Biochemist: The starting design is an antibody Fv against a VOC domain-containing protein from Alphaproteobacteria.

Target: MIGYVMVGTNDIKQSLKLYDKILPFAGMKKIESTSDYVGYASIFSDDEKITFYITKPYNGKNATFGNGSMIAFLCQDKQSVDNFHRIGLENGAKDEGAPGFRPGYEDYFSYLRDFDGNKICAYYELSK

Starting design: VH: EVQLQQSGPELEKPGASVKISCMASGYTFTDYPMNWVKQSNGKSLEWIGNIDPEDGETRYNQKFKDKATLTVDKSSSTAYMQLKSLTSEDSAVYYCARDAGKTKFGIVLGYWGQGTSVTVSS VL: DIVMTQSPATLSVTPGDRVSLSCRASQSVAYLLHWYQQKSHESPRLLIKYARIQVIPSRFSGSGSGSDFTLSINSVEPEDVGVYYCQNGDDGPATFGSGTKLEIK

Here is the predicted structure of the unmutated complex.
């Protein structure tokens, strides 16, 4: 079981403006915000336990994205995947794959890169 | 059981001030934001602001920033709202309401006091 | 500020009816939308949080996301008479709809 995931940023004020707008479509809400990190939790959980962080790197060096790393956020329907992607583009994310189905999969995906190059996915499980 | 007990009805003259209390019980007072809501004519609901009981940090609806002052007394688990420079437009029922969660980000009014009627005579 | 628009203003029903109350936000709030019930001479009570989550298992259910939301009452009972409010729960000033009054014919 993954307890939480962190992605690094070089500008937390800029990054939180993006994530504050898109993560609610993945059923997540901001719980904590400091000058060094921002934390989000599922609205479907009563404990408000943070599972996703945006953070300045602990070692004080520039944040980098890991090639081949991606964080996927589960959405409740296709419309939420569409809104996550559209709102992400409107708030400065880069397009990494428009909402749609992928060959061999029944699930519905979209992909973005944040300001620091971190790859993020929003998806919905239709076969579920 | 979470309970919010508000002070009784107020009848005041224009230009006066009033201070409404909200005594909390059944939970750790400092863990949850306390909100205040105005209800006019038994219908219109307006959020006035909230206060973090731990450090006294406040947020106000811009409409009410020059009208209302929110404070707390941790030792008595009591929140207060002072309304100043009363006019007839301040005649309403005022509620305290505790957030359903501990986060300051976003407002979910999980528990409500019984309301305090304020009447400002012309 | 996000404007919340509720319709209809008044809904007259017969006990046992299934009814739906509408709430529209002036801009998207995703799932950050809450529903309250206020009976005559009572304080408001939280019914639904985050568009869809029942606070107490009941005949009330919520649906929608983004800017269009619905509160449904599976089978109306006389005790359901009151006013129903939606509230924008986005990070910012809380704003409420003007309410839908539910009454029994």
């Amino acid at each position: 079981m993954i307890g939480y995931v962190m992605v690094g940023t070089n500008d937390i004020k800029q990054s939180l403006k993006l994530y504050d707008k898109i993560l609610p479509f993945a059923g997540m809400k901001k719980i904590e915000s400091t000058s060094d990190y921002v934390g989000y939790a599922s609205i479907f959980s009563d404990d408000e336990k943070i599972t996703f962080y945006i953070t300045k790197p602990y070692n004080g060096k520039n944040a980098t994205f890991g090639n081949g790393s991606m964080i996927a956020f589960l959405c409740q329907d296709k419309q939420s995947v569409d809104n996550f992607h559209r709102i992400g583009l409107e708030n400065g994310a880069k397009d990494e794959g428009a909402p749609g189905f992928r060959p061999g999969y029944e699930d519905y995906f979209s992909y973005l890169r944040d300001f620091d190059g971190n790859k993020i996915c929003a998806y919905y499980e239709l076969s579920k | 059981e979470v309970q919010l007990q508000q002070s009784g009805p107020e009848l005041e003259k224009p230009g006066a001030s009033v201070k409404i209390s909200c005594m909390a019980s059944g939970y750790t007072f400092t863990d949850y934001p306390m909100n205040w809501v105005k209800q006019s004519n038994g219908k219109s609901l307006e959020w006035i602001g909230n206060i973090d009981p731990e450090d006294g940090e406040t947020r106000y609806n811009q409409k009410f920033k020059d009208k209302a002052t929110l404070t707390v007394d941790k030792s008595s688990s009591t929140a207060y709202m002072q309304l100043k420079s009363l006019t007839s437009e301040d005649s309403a029922v005022y509620y305290c309401a505790r957030d359903a969660g501990k986060t300051k980000f976003g407002i979910v009014l999980g528990y409500w006091g019984q309301g305090t009627s304020v009447t400002v005579s012309s | 500020d996000i404007v919340m628009t509720q319709s209809p203003a008044t809904l007259s029903v017969t006990p046992g009816d299934r009814v739906s109350l509408s709430c529209r936000a002036s801009q998207s709030v995703a799932y950050l939308l809450h529903w309250y019930q206020q009976k005559s001479h009572e304080s408001p009570r939280l019914l639904i949080k985050y568009a869809r989550i029942q606070v107490i298992p009941s005949r009330f259910s919520g649906s929608g996301s983004g800017s269009d939301f619905t509160l449904s009452i599976n089978s109306v009972e006389p005790e359901d008479v009151g006013v129903y409010y939606c509230q924008n729960g986005d990070d910012g000033p809380a704003t409420f709809g003007s309410g839908t009054k539910l009454e029994i014919k």

How does it sit?

Structural biologist: Everything said here about structure and binding is computed, not measured. Numbering runs sequentially along each chain; binder residues carry VH or VL, and the rest are the target's.

In CDR-H3, VH Thr103 and VH Phe105 lie along the strand from Lys30 to Ser33, while the VH Lys102 backbone hydrogen-bonds to Glu48. VL Ala30, VL Tyr31, VL Leu32 and VL Tyr50 cover a patch formed by Pro24, Phe25, Lys29 and Ile43. Salt bridges join VL Lys49 to Asp46, VL Arg52 to Asp77 and VL Asp91 to Lys30.

Biochemist: What happens with VH glycine 106 to aspartate and VL tyrosine 50 to arginine?

Structural biologist: The glycine has no steady contact; the tyrosine hydrogen-bonds to Lys29 and rests against it and Ile43. Predicted affinity falls sharply, and no reliable pose emerges. Arginine might repel Lys29, but either substitution could be responsible.

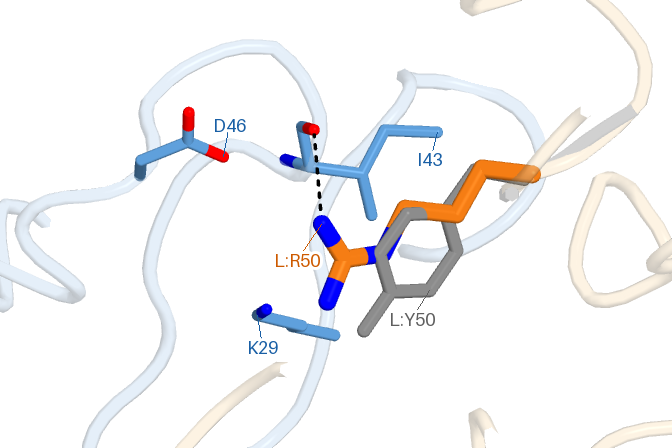
VL tyrosine 50 to arginine, with the old side chain gray, the new one orange, and target Lys29, Ile43 and Asp46 blue. Throughout, dashed lines are the polar contacts of just the one model drawn; the description keeps to bonds found in a majority of the models.

Biochemist: And VL alanine 30 to tyrosine?

Structural biologist: The alanine nestles against Pro24 and Phe25. This is predicted to be very harmful, leaving the binder without a convincing placement. A ring probably cannot fit where the methyl group meets the helix.

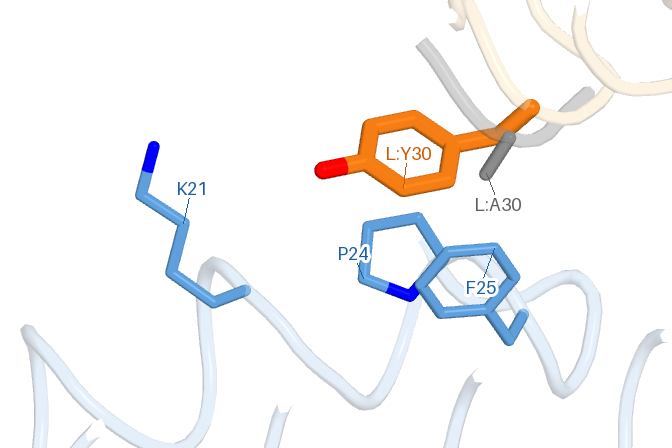
VL alanine 30 to tyrosine, near target Lys21, Pro24 and Phe25.

Biochemist: What about VL leucine 32 to phenylalanine?

Structural biologist: The leucine touches Pro24. Predicted affinity rises, and this becomes the working design. Phenylalanine keeps Pro24 and reaches Lys29 and Ile43, although VL Tyr50 stops packing against Lys29. The broader ring plausibly covers more nonpolar surface, including the lysine's hydrocarbon stem.

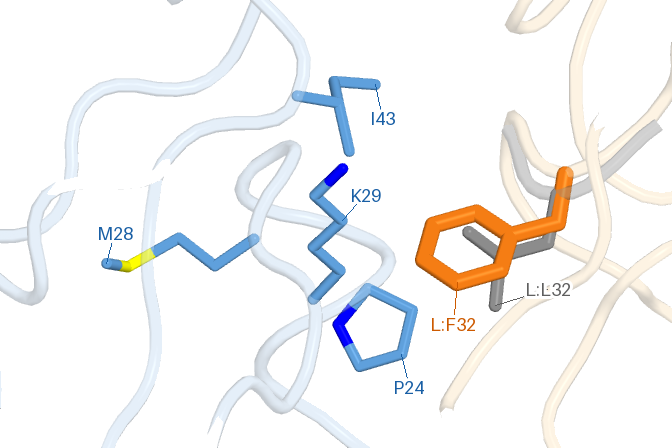
VL leucine 32 to phenylalanine, near target Pro24, Lys29 and Ile43.

Biochemist: How about VL alanine 30 to isoleucine with VL tyrosine 50 to leucine?

Structural biologist: The alanine meets Pro24 and Phe25; the tyrosine bonds to Lys29 and touches Ile43. This design is a much poorer predicted binder, with no dependable pose. Crowding at the helix, a lost hydrogen bond, or both could explain it.

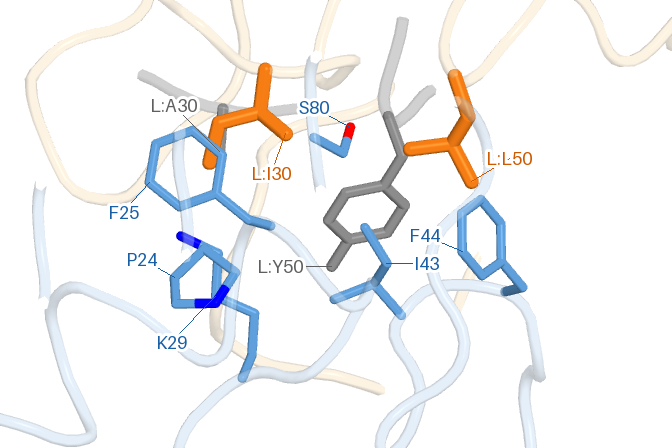
VL alanine 30 to isoleucine and VL tyrosine 50 to leucine, near target Pro24, Phe25, Lys29 and Ile43.

Biochemist: And VL tyrosine 31 to valine with VL phenylalanine 32 to leucine?

Structural biologist: The tyrosine contacts Phe25, Ile43 and Gln76 and hydrogen-bonds to Ser80; the phenylalanine covers Pro24, Lys29 and Ile43. Predicted affinity is about level, so the working design stays. Valine only grazes Pro24 and Ile43, leucine keeps just Pro24, and VL Tyr50 settles back against Lys29. The contacts do not readily explain this tolerance, but the Ser80 bond seems dispensable.

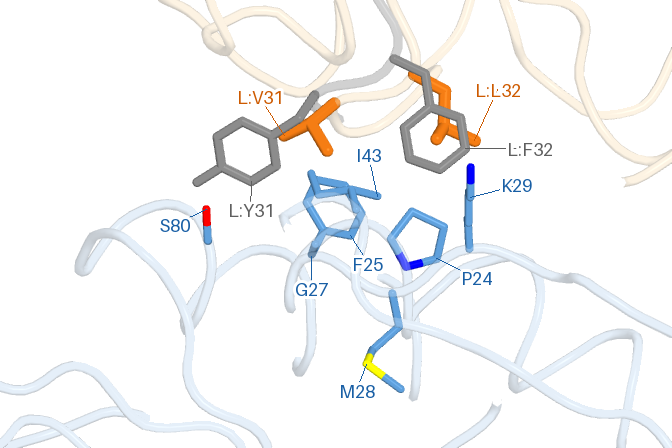
VL tyrosine 31 to valine and VL phenylalanine 32 to leucine, near target Pro24, Phe25, Ile43 and Ser80.

Biochemist: What of VH threonine 103 to methionine with VL tyrosine 50 to leucine?

Structural biologist: The threonine hydrogen-bonds to the Lys30 backbone and touches Ile31; the tyrosine engages Lys29 and Ile43. The modelled interface deteriorates badly. The binder shifts, leaving methionine without a steady partner and leucine against Ile43 and Phe44. VH Phe105 trades Lys30 and Glu32 for Ile43, and VH Lys102 releases Glu48. New hydrogen bonds, from VL Arg52 to the Gln76 backbone and VL Ser65 to Asn83, do not compensate. The removed hydroxyls may help hold the original pose.

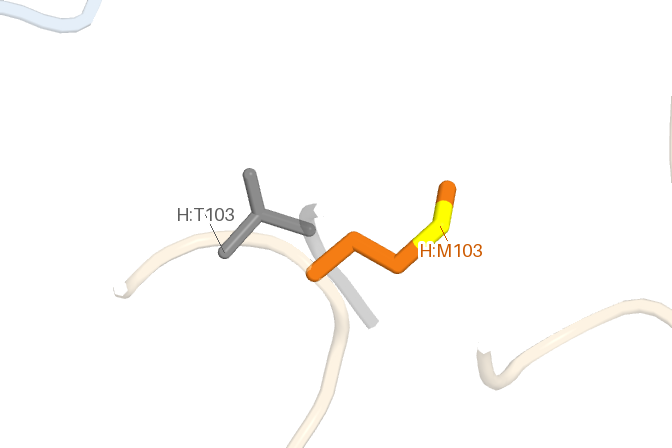
VH threonine 103 to methionine, with the old binder laid onto the new pose.

Biochemist: And VL alanine 30 to glutamine with VL tyrosine 50 to serine?

Structural biologist: The alanine sits on Pro24 and Phe25, the tyrosine at Lys29 and Ile43. The predicted effect is strongly negative, and placement becomes uncertain. Glutamine may be too large, or serine too short.

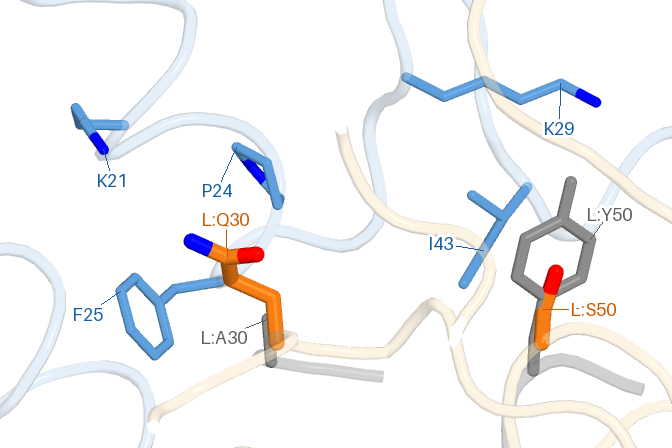
VL alanine 30 to glutamine and VL tyrosine 50 to serine, near target Pro24, Phe25, Lys29 and Ile43.

Biochemist: What about VL tyrosine 31 to histidine with VL tyrosine 50 to alanine?

Structural biologist: Both tyrosines touch Ile43; the former also meets Phe25, Gln76 and Ser80, the latter Lys29. Predicted affinity falls steeply, with no trustworthy pose. Together the substitutions probably strip too much nonpolar cover from Ile43.

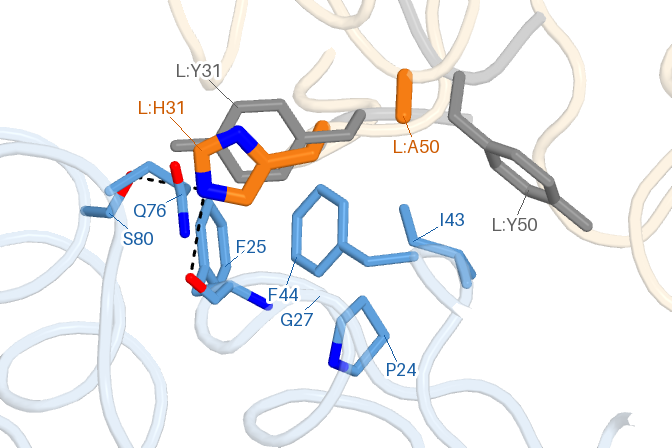
VL tyrosine 31 to histidine and VL tyrosine 50 to alanine, near target Phe25, Ile43, Gln76 and Ser80.

Biochemist: And VH proline 33 to valine with VL isoleucine 53 to valine?

Structural biologist: The proline has no lasting contact; the isoleucine leans on Phe44. This is a better predicted binder, and both substitutions enter the working design. VL Val53 keeps Phe44, VH Val33 finds no steady partner, and VL Tyr50 regains its packing against Lys29. The loops may settle more comfortably, but neither substitution can take the credit alone.

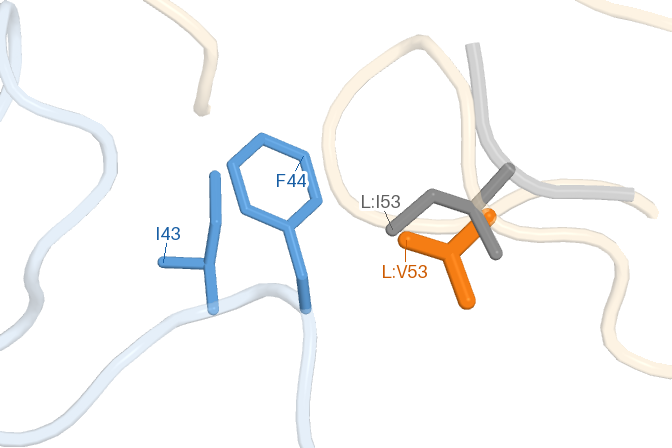
VL isoleucine 53 to valine, near target Ile43 and Phe44.

Biochemist: How about VH threonine 103 to tyrosine with VL alanine 30 to isoleucine?

Structural biologist: The threonine engages the Lys30 backbone, Ile31 and Glu48; the alanine, Pro24 and Phe25. The pair is predicted to be very harmful, and no clear pose results. Added bulk could crowd either site.

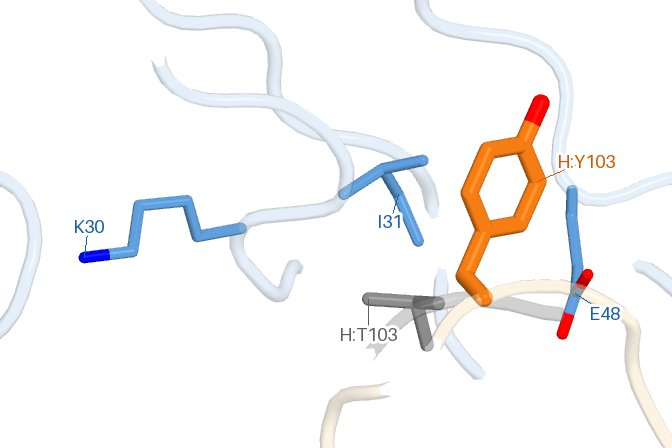
VH threonine 103 to tyrosine, near target Lys30, Ile31 and Glu48.

Biochemist: And VH phenylalanine 105 to methionine with VL aspartate 91 to glutamine?

Structural biologist: The ring spans Lys30 to Ser33, while the aspartate now lacks a steady contact. The predicted effect is heavily negative, without a credible pose. Flexible methionine may replace a flat ring poorly, though the glutamine could also contribute.

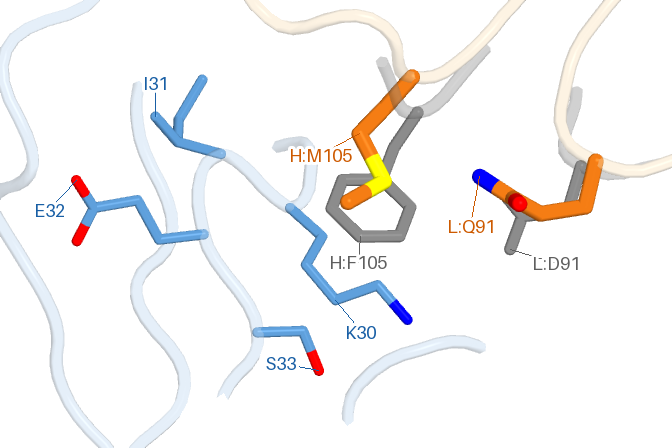
VH phenylalanine 105 to methionine and VL aspartate 91 to glutamine, with target Lys30 through Ser33.

Biochemist: What of VH glycine 106 to threonine with VL tyrosine 31 to phenylalanine?

Structural biologist: The glycine has no regular partner; the tyrosine touches Ile43 and Gln76 and bonds to Ser80. The modelled interface improves, and both substitutions join the working design. Phenylalanine gives up the Ser80 bond but lies against Phe25, Ile43 and Gln76, while threonine brushes Lys29. Better nonpolar packing or a stiffer CDR-H3 could be the reason.

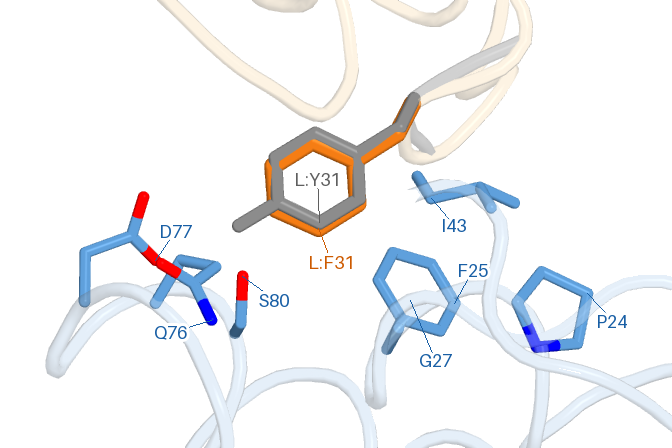
VL tyrosine 31 to phenylalanine, near target Phe25, Ile43, Gln76 and Ser80.

Biochemist: And VH lysine 102 to threonine?

Structural biologist: The lysine's backbone bonds to Glu48. Predicted affinity falls. Threonine keeps that bond and adds a side-chain bond to Glu48, but the VH Thr103 backbone loses its own. That loss, or removing positive charge near the glutamate, may outweigh the gain.

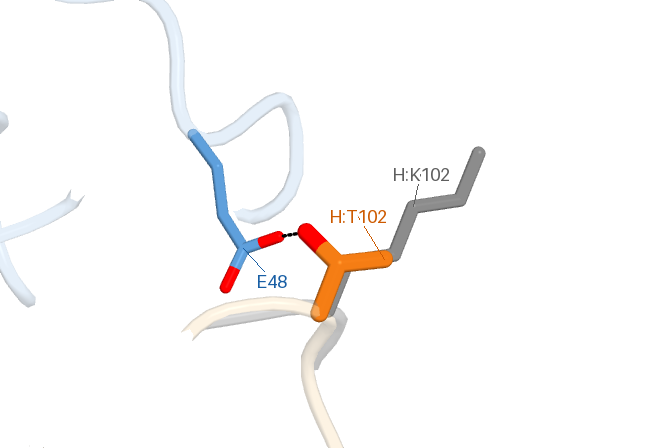
VH lysine 102 to threonine, near target Glu48.

Biochemist: What about VL proline 93 to serine?

Structural biologist: The proline makes no stable contact. The substitution is predicted to be harmless but is not carried forward. Serine makes none either, and VL Tyr50 loses its hydrogen bond to Lys29, suggesting that this bond alone matters little.

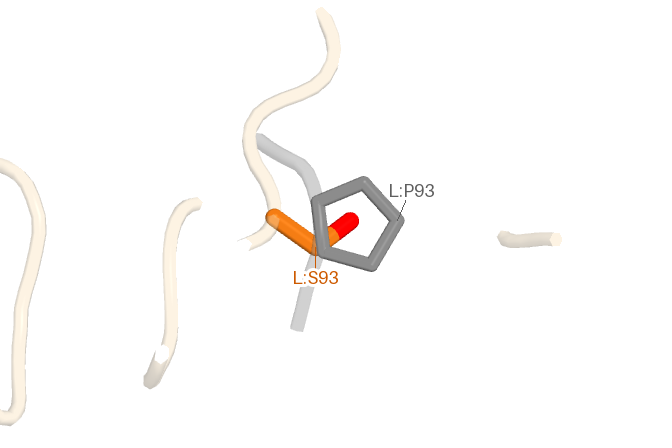
A close-up of VL proline 93 to serine.

Biochemist: And VH threonine 103 to serine with VH phenylalanine 105 to tyrosine?

Structural biologist: The threonine touches Lys29, Ile31 and Glu48 and bonds to Glu48 and the Lys30 backbone; the ring spans Lys30 to Ser33. The predicted effect is neutral, so the working design stands. Serine keeps the hydrogen bonds and Ile31, and tyrosine covers the same strand. Preserving a small hydroxyl side chain and a ring apparently suffices.

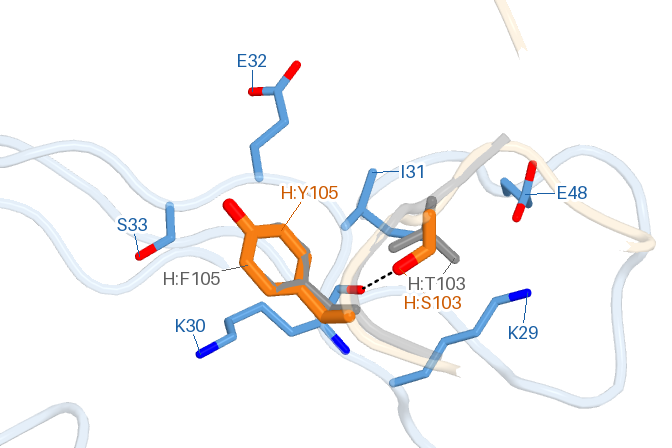
VH threonine 103 to serine and VH phenylalanine 105 to tyrosine, near target Lys29 through Ser33 and Glu48.

Biochemist: Which design is best overall?

Structural biologist: The one carrying VH Val33, VH Thr106, VL Phe31, VL Phe32 and VL Val53. It is a far better predicted binder than the start, with an interface modelled at moderate confidence.

Its sequence: VH: EVQLQQSGPELEKPGASVKISCMASGYTFTDYVMNWVKQSNGKSLEWIGNIDPEDGETRYNQKFKDKATLTVDKSSSTAYMQLKSLTSEDSAVYYCARDAGKTKFTIVLGYWGQGTSVTVSS VL: DIVMTQSPATLSVTPGDRVSLSCRASQSVAFFLHWYQQKSHESPRLLIKYARVQVIPSRFSGSGSGSDFTLSINSVEPEDVGVYYCQNGDDGPATFGSGTKLEIK

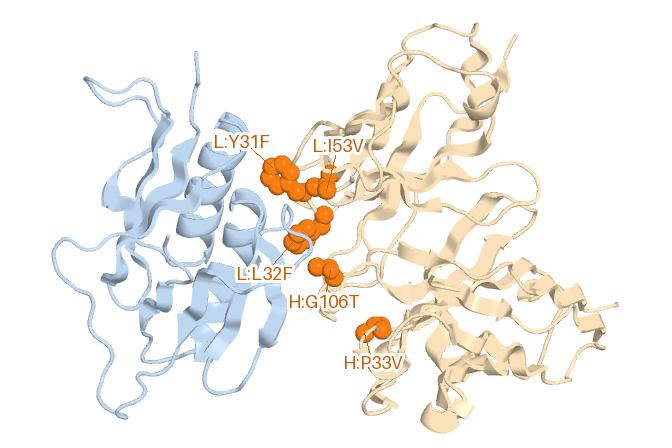
The final complex, with the target pale blue, the binder pale orange and side chains that differ from the start as orange spheres.

Biochemist: So what does this target want?

Structural biologist: Over Pro24, Phe25 and Ile43, the predictions favor nonpolar packing: small alanine at VL 30 and phenylalanines at VL 31 and VL 32, although a valine and leucine pair is tolerated there. Along the strand, they favor lysine at VH 102, threonine or serine at VH 103 and an aromatic ring at VH 105. The best design also retains VL Tyr50, valine at VL 53 against Phe44, and salt bridges from VL Lys49 and VL Arg52.

They disfavor bulk at VL 30, and probably bulk at VH 103 or replacing VL Tyr50, though those substitutions only appear alongside others. An added hydrogen bond is no guarantee of higher predicted affinity.